# A nanobody on the helical face of a transposase

The surface we are covering is mostly helical, a strip of proline, leucine and isoleucine side chains bordered by arginines and glutamate. It belongs to an IS200/IS605 family transposase from Leptospira kmetyi, and our binder is a nanobody. Every structure and binding effect here comes from computation rather than measurement.

Here is the target: MKIIKLDKIKRKSRLTHSEYRNDYHLMFATKSYNPWLNPLLIIRIRILFREKAEELNLKLYLVNGFKNHIHVLLSIPPTITISNTVRHLKGYSSRVLGKKKFWKEGYLIQSIGEKDFALAFSNIQNQAKYHRNRSAQNEIREFLKSA

And here is the starting nanobody: QVQLVESGGGLVQAGDSLRLSCAASGRTSRSYLAGWFRQALGKEREFVAVITLSDGFTYYTDSVKGRFTISRDNAKNTVYLQMNSLKPEDTAVYYCARDGGKLRGDVDSPGGYDYWGQGTQVTVSS

Predicted complex (target, then binder):
């Protein structure tokens, strides 16, 4: 029997009589990879995603981005699908920003185990430093290898 | 419903440091952002720095980058502005601000914030 370790950093989530751990690294890009994301816009997006996450009962751990893509580290409860979660985050932010086609269609998502959580968190937190000598295409390639 | 009180201002010489504090009370749980703005005599209120209260992401206006640091202590409902290497051009009344839970305007615009303190004077002599 595989034992699911409890998250001591309060990443553990709960339905009435059950415990679960559904952590994900989500990534998606601006339309046509346009470099529209500056630090001030990323701040707005972080707030919008937190508002929507509270509405949907998601645990939002981290939102960051660089130029043309966004990383989200979150827990998604079993009561909502991944696709609906992404649609709400993209749709709400696009509407509030006043741009109907702000985001590129599609997304990349990967489940994150306890072993990989700290590294994913650190990489997402340090996006500007990460991209000093790496492109978004390099990051997408790395993301796909870890799947 | 949120009251903000700045403190820590004063008269200092160029090159000195000051730490400003902004203590918040009332219904503070709705705020996503805390910011510092300043207003020099005869000028419009201008953006200095912002921090996201939940996760500590910061941004600064260009003229203070590397010299000023915004920080928060959520347990005390207090936001700080550490100002190092002060210049006469930093002379202004400094205001802290918080949003009311709605994103009405830009993060670097006074219109994005619903609650303001009364301000604290910072004067930097040469």
């Amino acid at each position: 029997m595989k034992i699911i370790k409890l998250d001591k950093i309060k990443r553990k989530s709960r339905l009435t009589h059950s415990e679960y751990r559904n952590d994900y690294h989500l990534m998606f890009a601006t339309k046509s990879y346009n470099p529209w994301l500056n630090p001030l816009l990323i701040i707005r997006i972080r707030i919008l995603f937190r508002e929507k996450a509270e509405e949907l009962n998601l645990k939002l751990y981290l939102v960051n981005g660089f130029k043309n893509h966004i990383h989200v580290l979150l827990s998604i409860p079993p009561t909502i699908t991944i696709s609906n979660t992404v649609r709400h985050l993209k749709g709400y932010s696009s509407r509030v920003l006043g741009k109907k086609k702000f985001w590129k269609e599609g997304y990349l998502i990967q489940s994150i185990g306890e072993k990989d959580f700290a590294l994913a968190f650190s990489n997402i937190q340090n996006q500007a430093k990460y991209h000093r000598n790496r492109s978004a295409q390099n990051e997408i390639r790395e993301f796909l290898k870890s799947a | 419903q949120v009251q903000l009180v700045e403190s820590g201002g004063g008269l200092v010489q160029a090159g000195d440091s000051l730490r400003l504090s902004c203590a918040a009370s009332g219904r503070t749980s709705r705020s996503y952002l805390a910011g510092w703005f300043r207003q020099a005599l005869g000028k419009e209120r201008e953006f200095v720095a912002v921090i996201t209260l939940s996760d500590g992401f910061t941004y600064y206006t260009d003229s203070v980058k590397g010299r000023f640091t915004i920080s928060r202590d959520n347990a005390k409902n207090t936001v700080y502005l550490q100002m190092n290497s002060l210049k006469p051009e930093d002379t202004a009344v400094y205001y802290c601000a918080r949003d009311g839970g709605k994103l009405r305007g830009d993060v670097d615009s006074p219109g994005g914030y619903d609650y303001w303190g009364q301000g604290t004077q910072v004067t930097v002599s040469s």

Numbering runs sequentially along each chain, without an antibody scheme. Among the nanobody's binding loops, CDR1 lies over target Ile47, CDR2 stretches from target Pro39 to Arg50, and CDR3 covers target Leu40, Arg44 and their neighbours. We compare each design with the best so far, called the reference.

## 1. S54N and F57G

We begin in CDR2 with S54N and F57G, and predicted binding is greatly reduced. In the reference, Ser54 hydrogen-bonds to target Arg50, while Phe57 rests against target Ile43 and Arg46. Glycine removes that ring and may loosen the loop, but the variant has no reliable pose, and we cannot separate the substitutions.

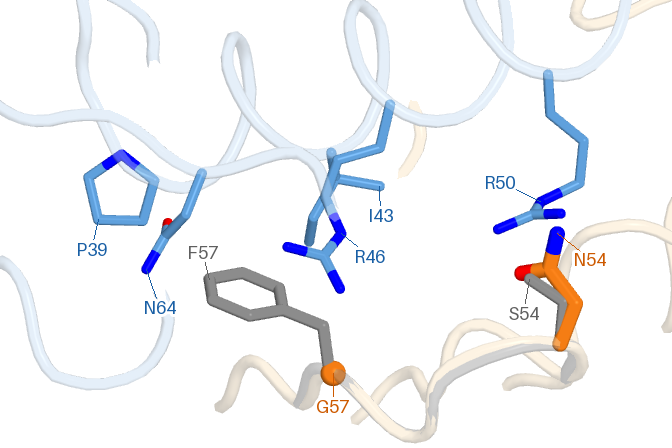
F57G and S54N are overlaid on the reference pose, with old side chains gray, new ones orange, and target residues including Ile43, Arg46 and Arg50 blue. Each close-up shows one of several predicted models, with close polar atoms joined by dashes; the text counts only contacts that most of the models share.

## 2. Y32L and D108Y

Pairing Y32L in CDR1 with D108Y in CDR3 gives a far poorer predicted binder. Tyr32 normally lies across target Ile47, Arg50 and Glu51, and Asp108 touches target Leu40. Reshaping these sites may spoil the fit, though the new complex is too uncertain to show how.

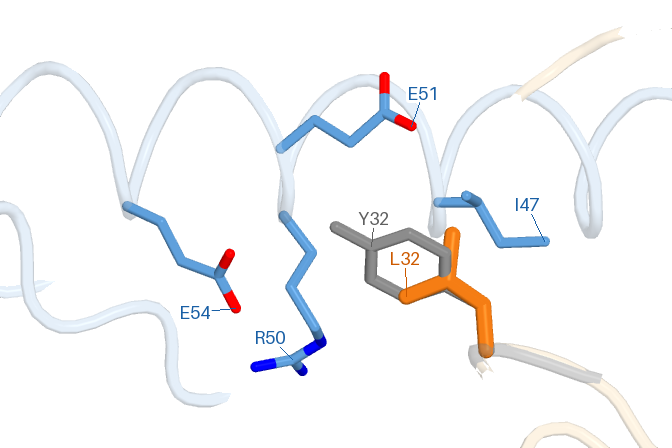
Y32L is superimposed on the reference pose beside target Ile47, Arg50 and Glu51.

## 3. D106P

D106P, in CDR3, is predicted to be helpful, and this design becomes the reference. Aspartate's salt bridge to target Arg44 gives way to a glancing proline contact. Elsewhere, binder Tyr32 gains a hydrogen bond to target Glu54, binder Phe57 reaches target Met1, and the backbone of binder Leu103 hydrogen-bonds to target Glu51. Proline restricts the backbone, so it may favor a better-fitting loop.

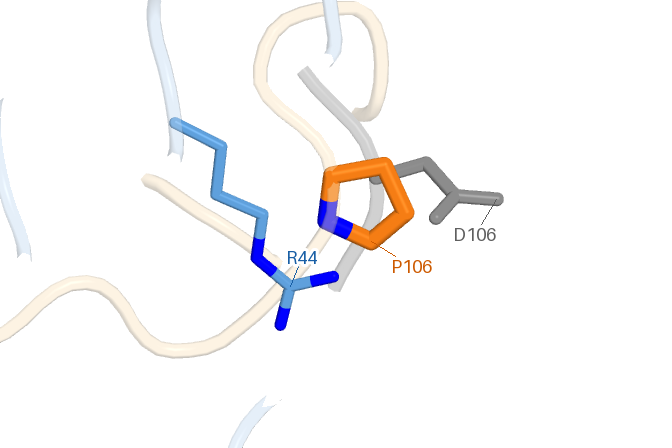
D106P appears beside target Arg44.

## 4. S54R

With S54R in CDR2, predicted binding is essentially unchanged, so we keep the reference. Serine's hydrogen bond to target Arg50 is replaced by a close approach of positive charges. You might expect a penalty, and the contacts do not explain its absence.

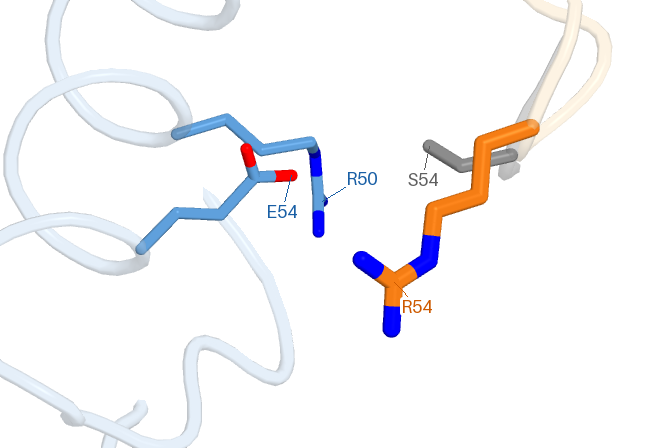
S54R is shown with target Arg50 and Glu54.

## 5. Y32A and D55E

Y32A in CDR1 and D55E in CDR2 together rank higher, and both carry forward. Ala32 keeps only target Arg50 from tyrosine's broad footprint. Glu55 leans on target Ile4 and Arg46, without aspartate's salt bridges to Arg46 and Arg50.

Meanwhile, binder Phe57 trades target Met1 for Leu62, binder Lys102 meets target Glu51, and binder Leu103 leaves target Ile47. The interface seems to resettle, and neither substitution can claim the gain alone.

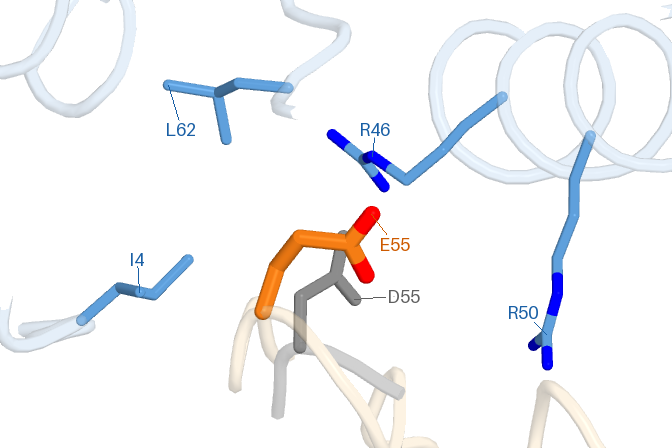
D55E sits among target Ile4, Arg46, Arg50 and Leu62.

## 6. E55D

Reversing just one of those substitutions, with E55D, is predicted to be very harmful. Yet the shorter side chain keeps target Ile4 and forms a salt bridge with Arg46. Binder Phe57 exchanges target Leu62 for Met1 and Ile43, and binder Leu103 recovers target Ile47. These contacts do not account for the loss. Glutamate is preferred in this background, and it stays.

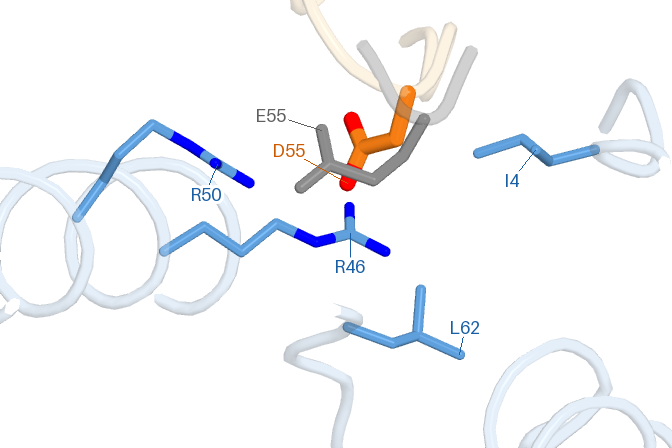
E55D is drawn with target Ile4, Arg46, Arg50 and Leu62.

## 7. F57Y and D99T

Next come F57Y in CDR2 and D99T in CDR3, and predicted affinity increases, giving a new reference. The ring at 57 stays against target Arg46 but leaves Leu62 and Asn64, while binder Leu103 returns to target Ile47. Position 99 has no lasting target contact before or after, so any contribution from threonine is probably indirect.

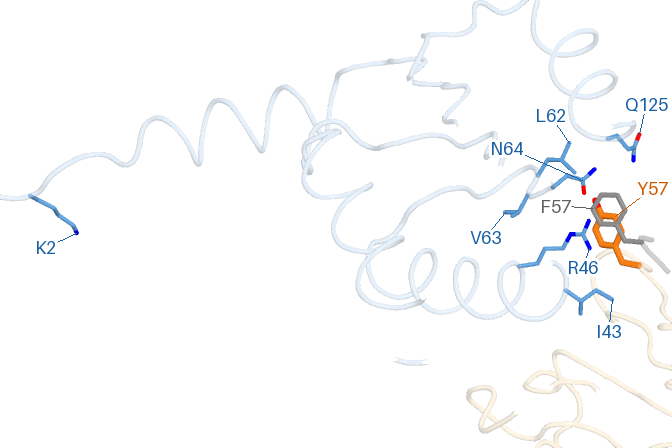
F57Y is shown near target Ile43, Arg46, Leu62 and Asn64.

## 8. Y57D and T58R

The neighbouring CDR2 substitutions Y57D and T58R reduce predicted binding. Asp57 forms a salt bridge with target Arg46, where the ring used to rest, and Arg58 loses threonine's faint contact with target Ile43. A broad aromatic face may suit Arg46 better than an opposite charge, although T58R could also be responsible.

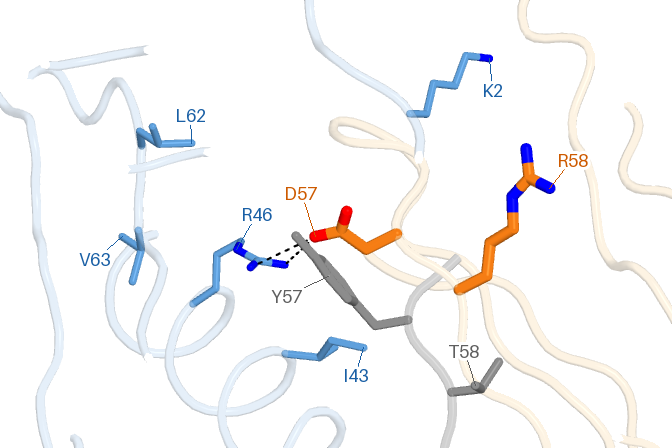
Y57D and T58R appear with target Ile43, Arg46 and Leu62.

## 9. S54R and G112A

S54R returns, now with G112A in CDR3, and this better predicted binder becomes the reference. Where serine only grazes target Arg50, arginine lies against it despite their like charges. Position 112 makes no persistent target contact either way. Arginines can stack, and alanine may steady CDR3, but remember that S54R alone made little difference earlier.

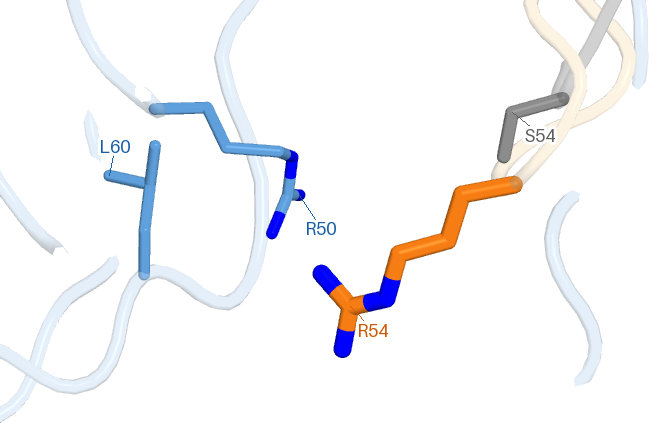
S54R is drawn beside target Arg50 and Leu60.

## 10. R54S and K102Y

Combine R54S with K102Y in CDR3, and the design ranks far lower. We remove the arginine lying against target Arg50 and the lysine beside target Glu51. Losing a positive charge near that glutamate could matter, as could tyrosine's bulk, but no dependable pose emerges to tell us.

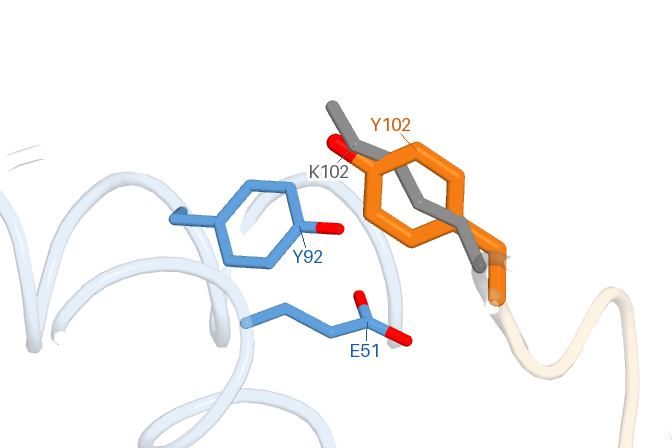
K102Y is placed on the reference pose near target Glu51 and Tyr92.

## 11. L103W and G105L

With L103W and G105L, both in CDR3, predicted affinity decreases sharply. In the reference, Leu103 nestles against target Arg44 and Ile47, and the backbones of binder positions 103 and 105 hydrogen-bond to target Glu51 and Arg44, respectively. The variant cannot be placed with confidence, but these bulkier hydrophobic side chains plausibly disturb that close fit.

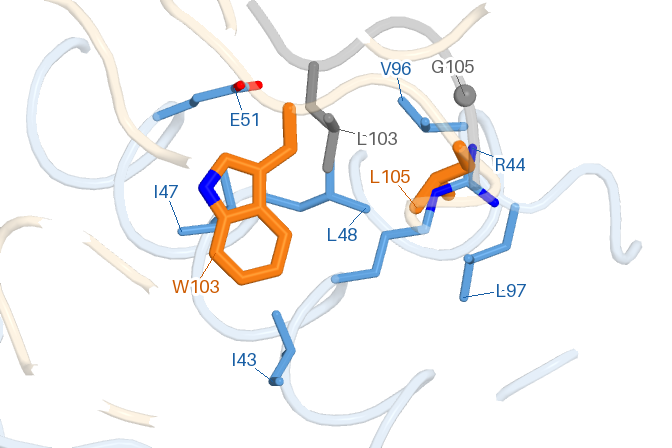
L103W and G105L are overlaid on the reference pose among target Arg44, Ile47, Leu48 and Glu51.

## 12. Y57F and G105A

Y57F with G105A is predicted to be harmless but no advance, so the reference stands. Phenylalanine keeps tyrosine's contacts with target Ile4 and Arg46 and adds Met1. Ala105 preserves the backbone hydrogen bond to target Arg44. Keeping the ring and that bond may be enough here.

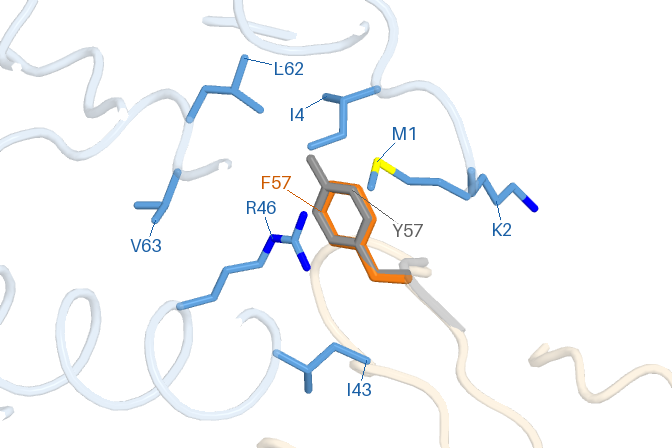
Y57F is shown with target Met1, Ile4 and Arg46.

## 13. A32Y and K102Y

A32Y and K102Y together make a much poorer predicted binder. Large rings replace the alanine against target Ile47 and the lysine against target Glu51, and the resulting pose is uncertain. Both designs containing K102Y fare badly, which casts suspicion on it, although neither tests it alone.

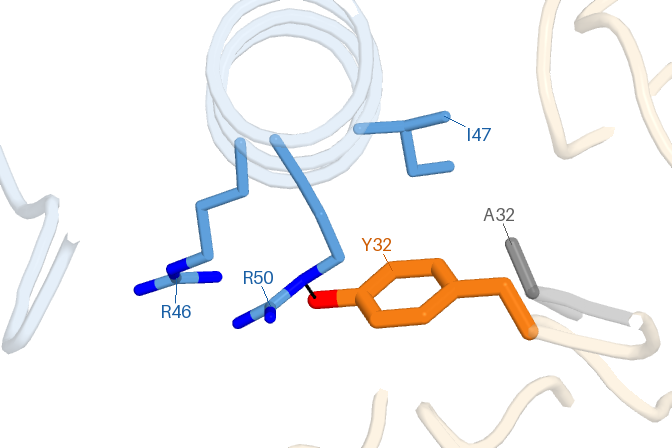
A32Y appears near target Arg46, Ile47 and Arg50.

## 14. Y57F and A112G

When Y57F is paired with A112G, the design ranks lower. The ring stays on target Arg46 and swaps Ile4 for Leu62, while position 112 still has no stable target contact. Since Y57F is tolerated in design 12, Ala112 may help indirectly, though neither design isolates it.

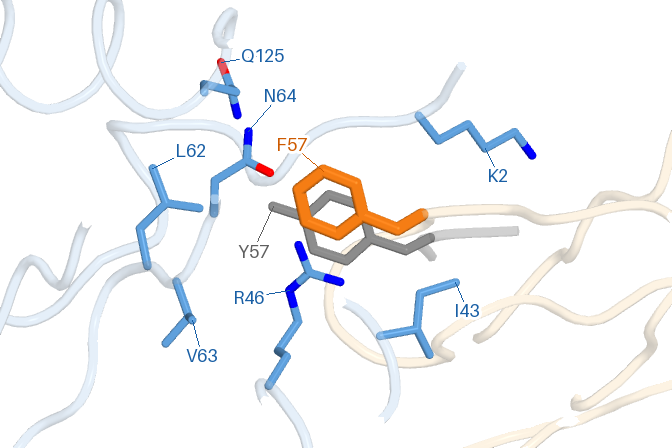
Y57F is drawn among target Ile43, Arg46 and Leu62.

## 15. R54Y and K102H

R54Y and K102H leave predicted binding about the same, and neither carries forward. Tyrosine takes over the contact with target Arg50, and histidine the contact with target Glu51. This suggests that neither site strictly needs a full positive charge, and that position 102 can accept a small ring.

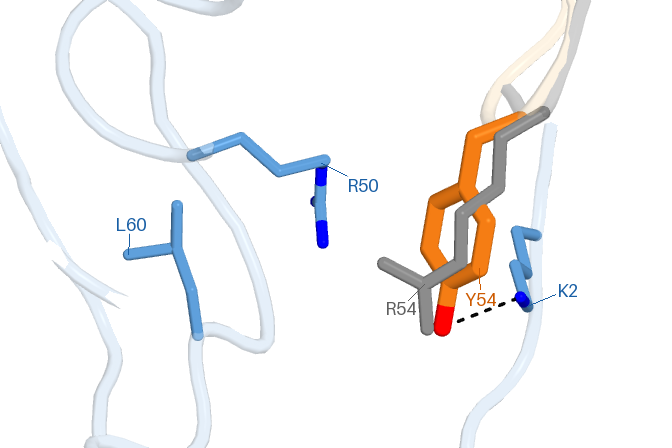
R54Y is shown with target Lys2, Arg50 and Leu60.

## 16. E55D and G105R

With E55D in CDR2 and G105R in CDR3, predicted binding is improved, and we keep both. Glu55 touches target Ile4 and forms a salt bridge with Arg50 in the reference, whereas Asp55 merely brushes Arg50. Arg105 only skims target Arg44, whose hydrogen bond passes from the backbone of binder position 105 to that of Arg104. E55D alone is very harmful in the predictions for design 6, so G105R or the intervening substitutions apparently offset or remove that cost.

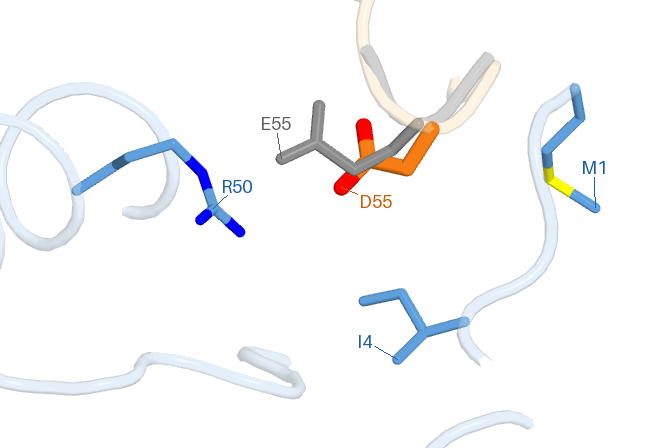
E55D appears beside target Met1, Ile4 and Arg50.

## What this surface asks of a binder

Design 16 is the best overall, ranking far higher than the start with a confidently modelled interface. It carries Y32A, S54R, F57Y, D99T, G105R, D106P and G112A.

Here is its sequence: QVQLVESGGGLVQAGDSLRLSCAASGRTSRSALAGWFRQALGKEREFVAVITLRDGYTYYTDSVKGRFTISRDNAKNTVYLQMNSLKPEDTAVYYCARTGGKLRRPVDSPGAYDYWGQGTQVTVSS

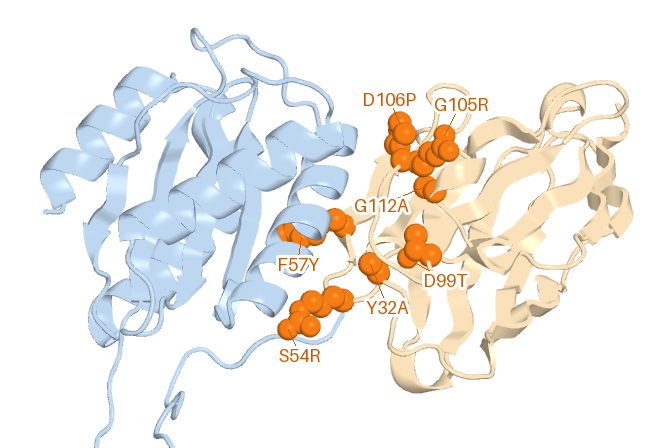
The whole final complex shows the target in pale blue and the binder in pale orange, with side chains that differ from the start as orange spheres.

The predictions favor hydrophobic cover along the helix. Binder Ala32, Leu33 and Leu103 gather on target Ile47, binder Val107 covers target Leu40 and Ile43, and binder Tyr59 covers target Pro39 and Leu40, although positions 33, 59 and 107 are never varied. At binder position 57, they favor an aromatic ring against target Arg46.

In CDR3, they favor proline at 106, possibly alanine at 112, and a backbone that hydrogen-bonds to target Arg44 and Glu51. Binder Arg104 also hydrogen-bonds to target Tyr92. Binder position 54 accepts varied side chains, 102 accepts lysine or histidine, and the choice of acid at 55 needs testing in context.

The predictions discourage removing the ring at 57, placing tyrosine at 102, or combining tryptophan at 103 with leucine at 105, though each warning comes from paired substitutions. Despite this target's many arginines, they favor close packing and backbone hydrogen bonds more consistently than added salt bridges.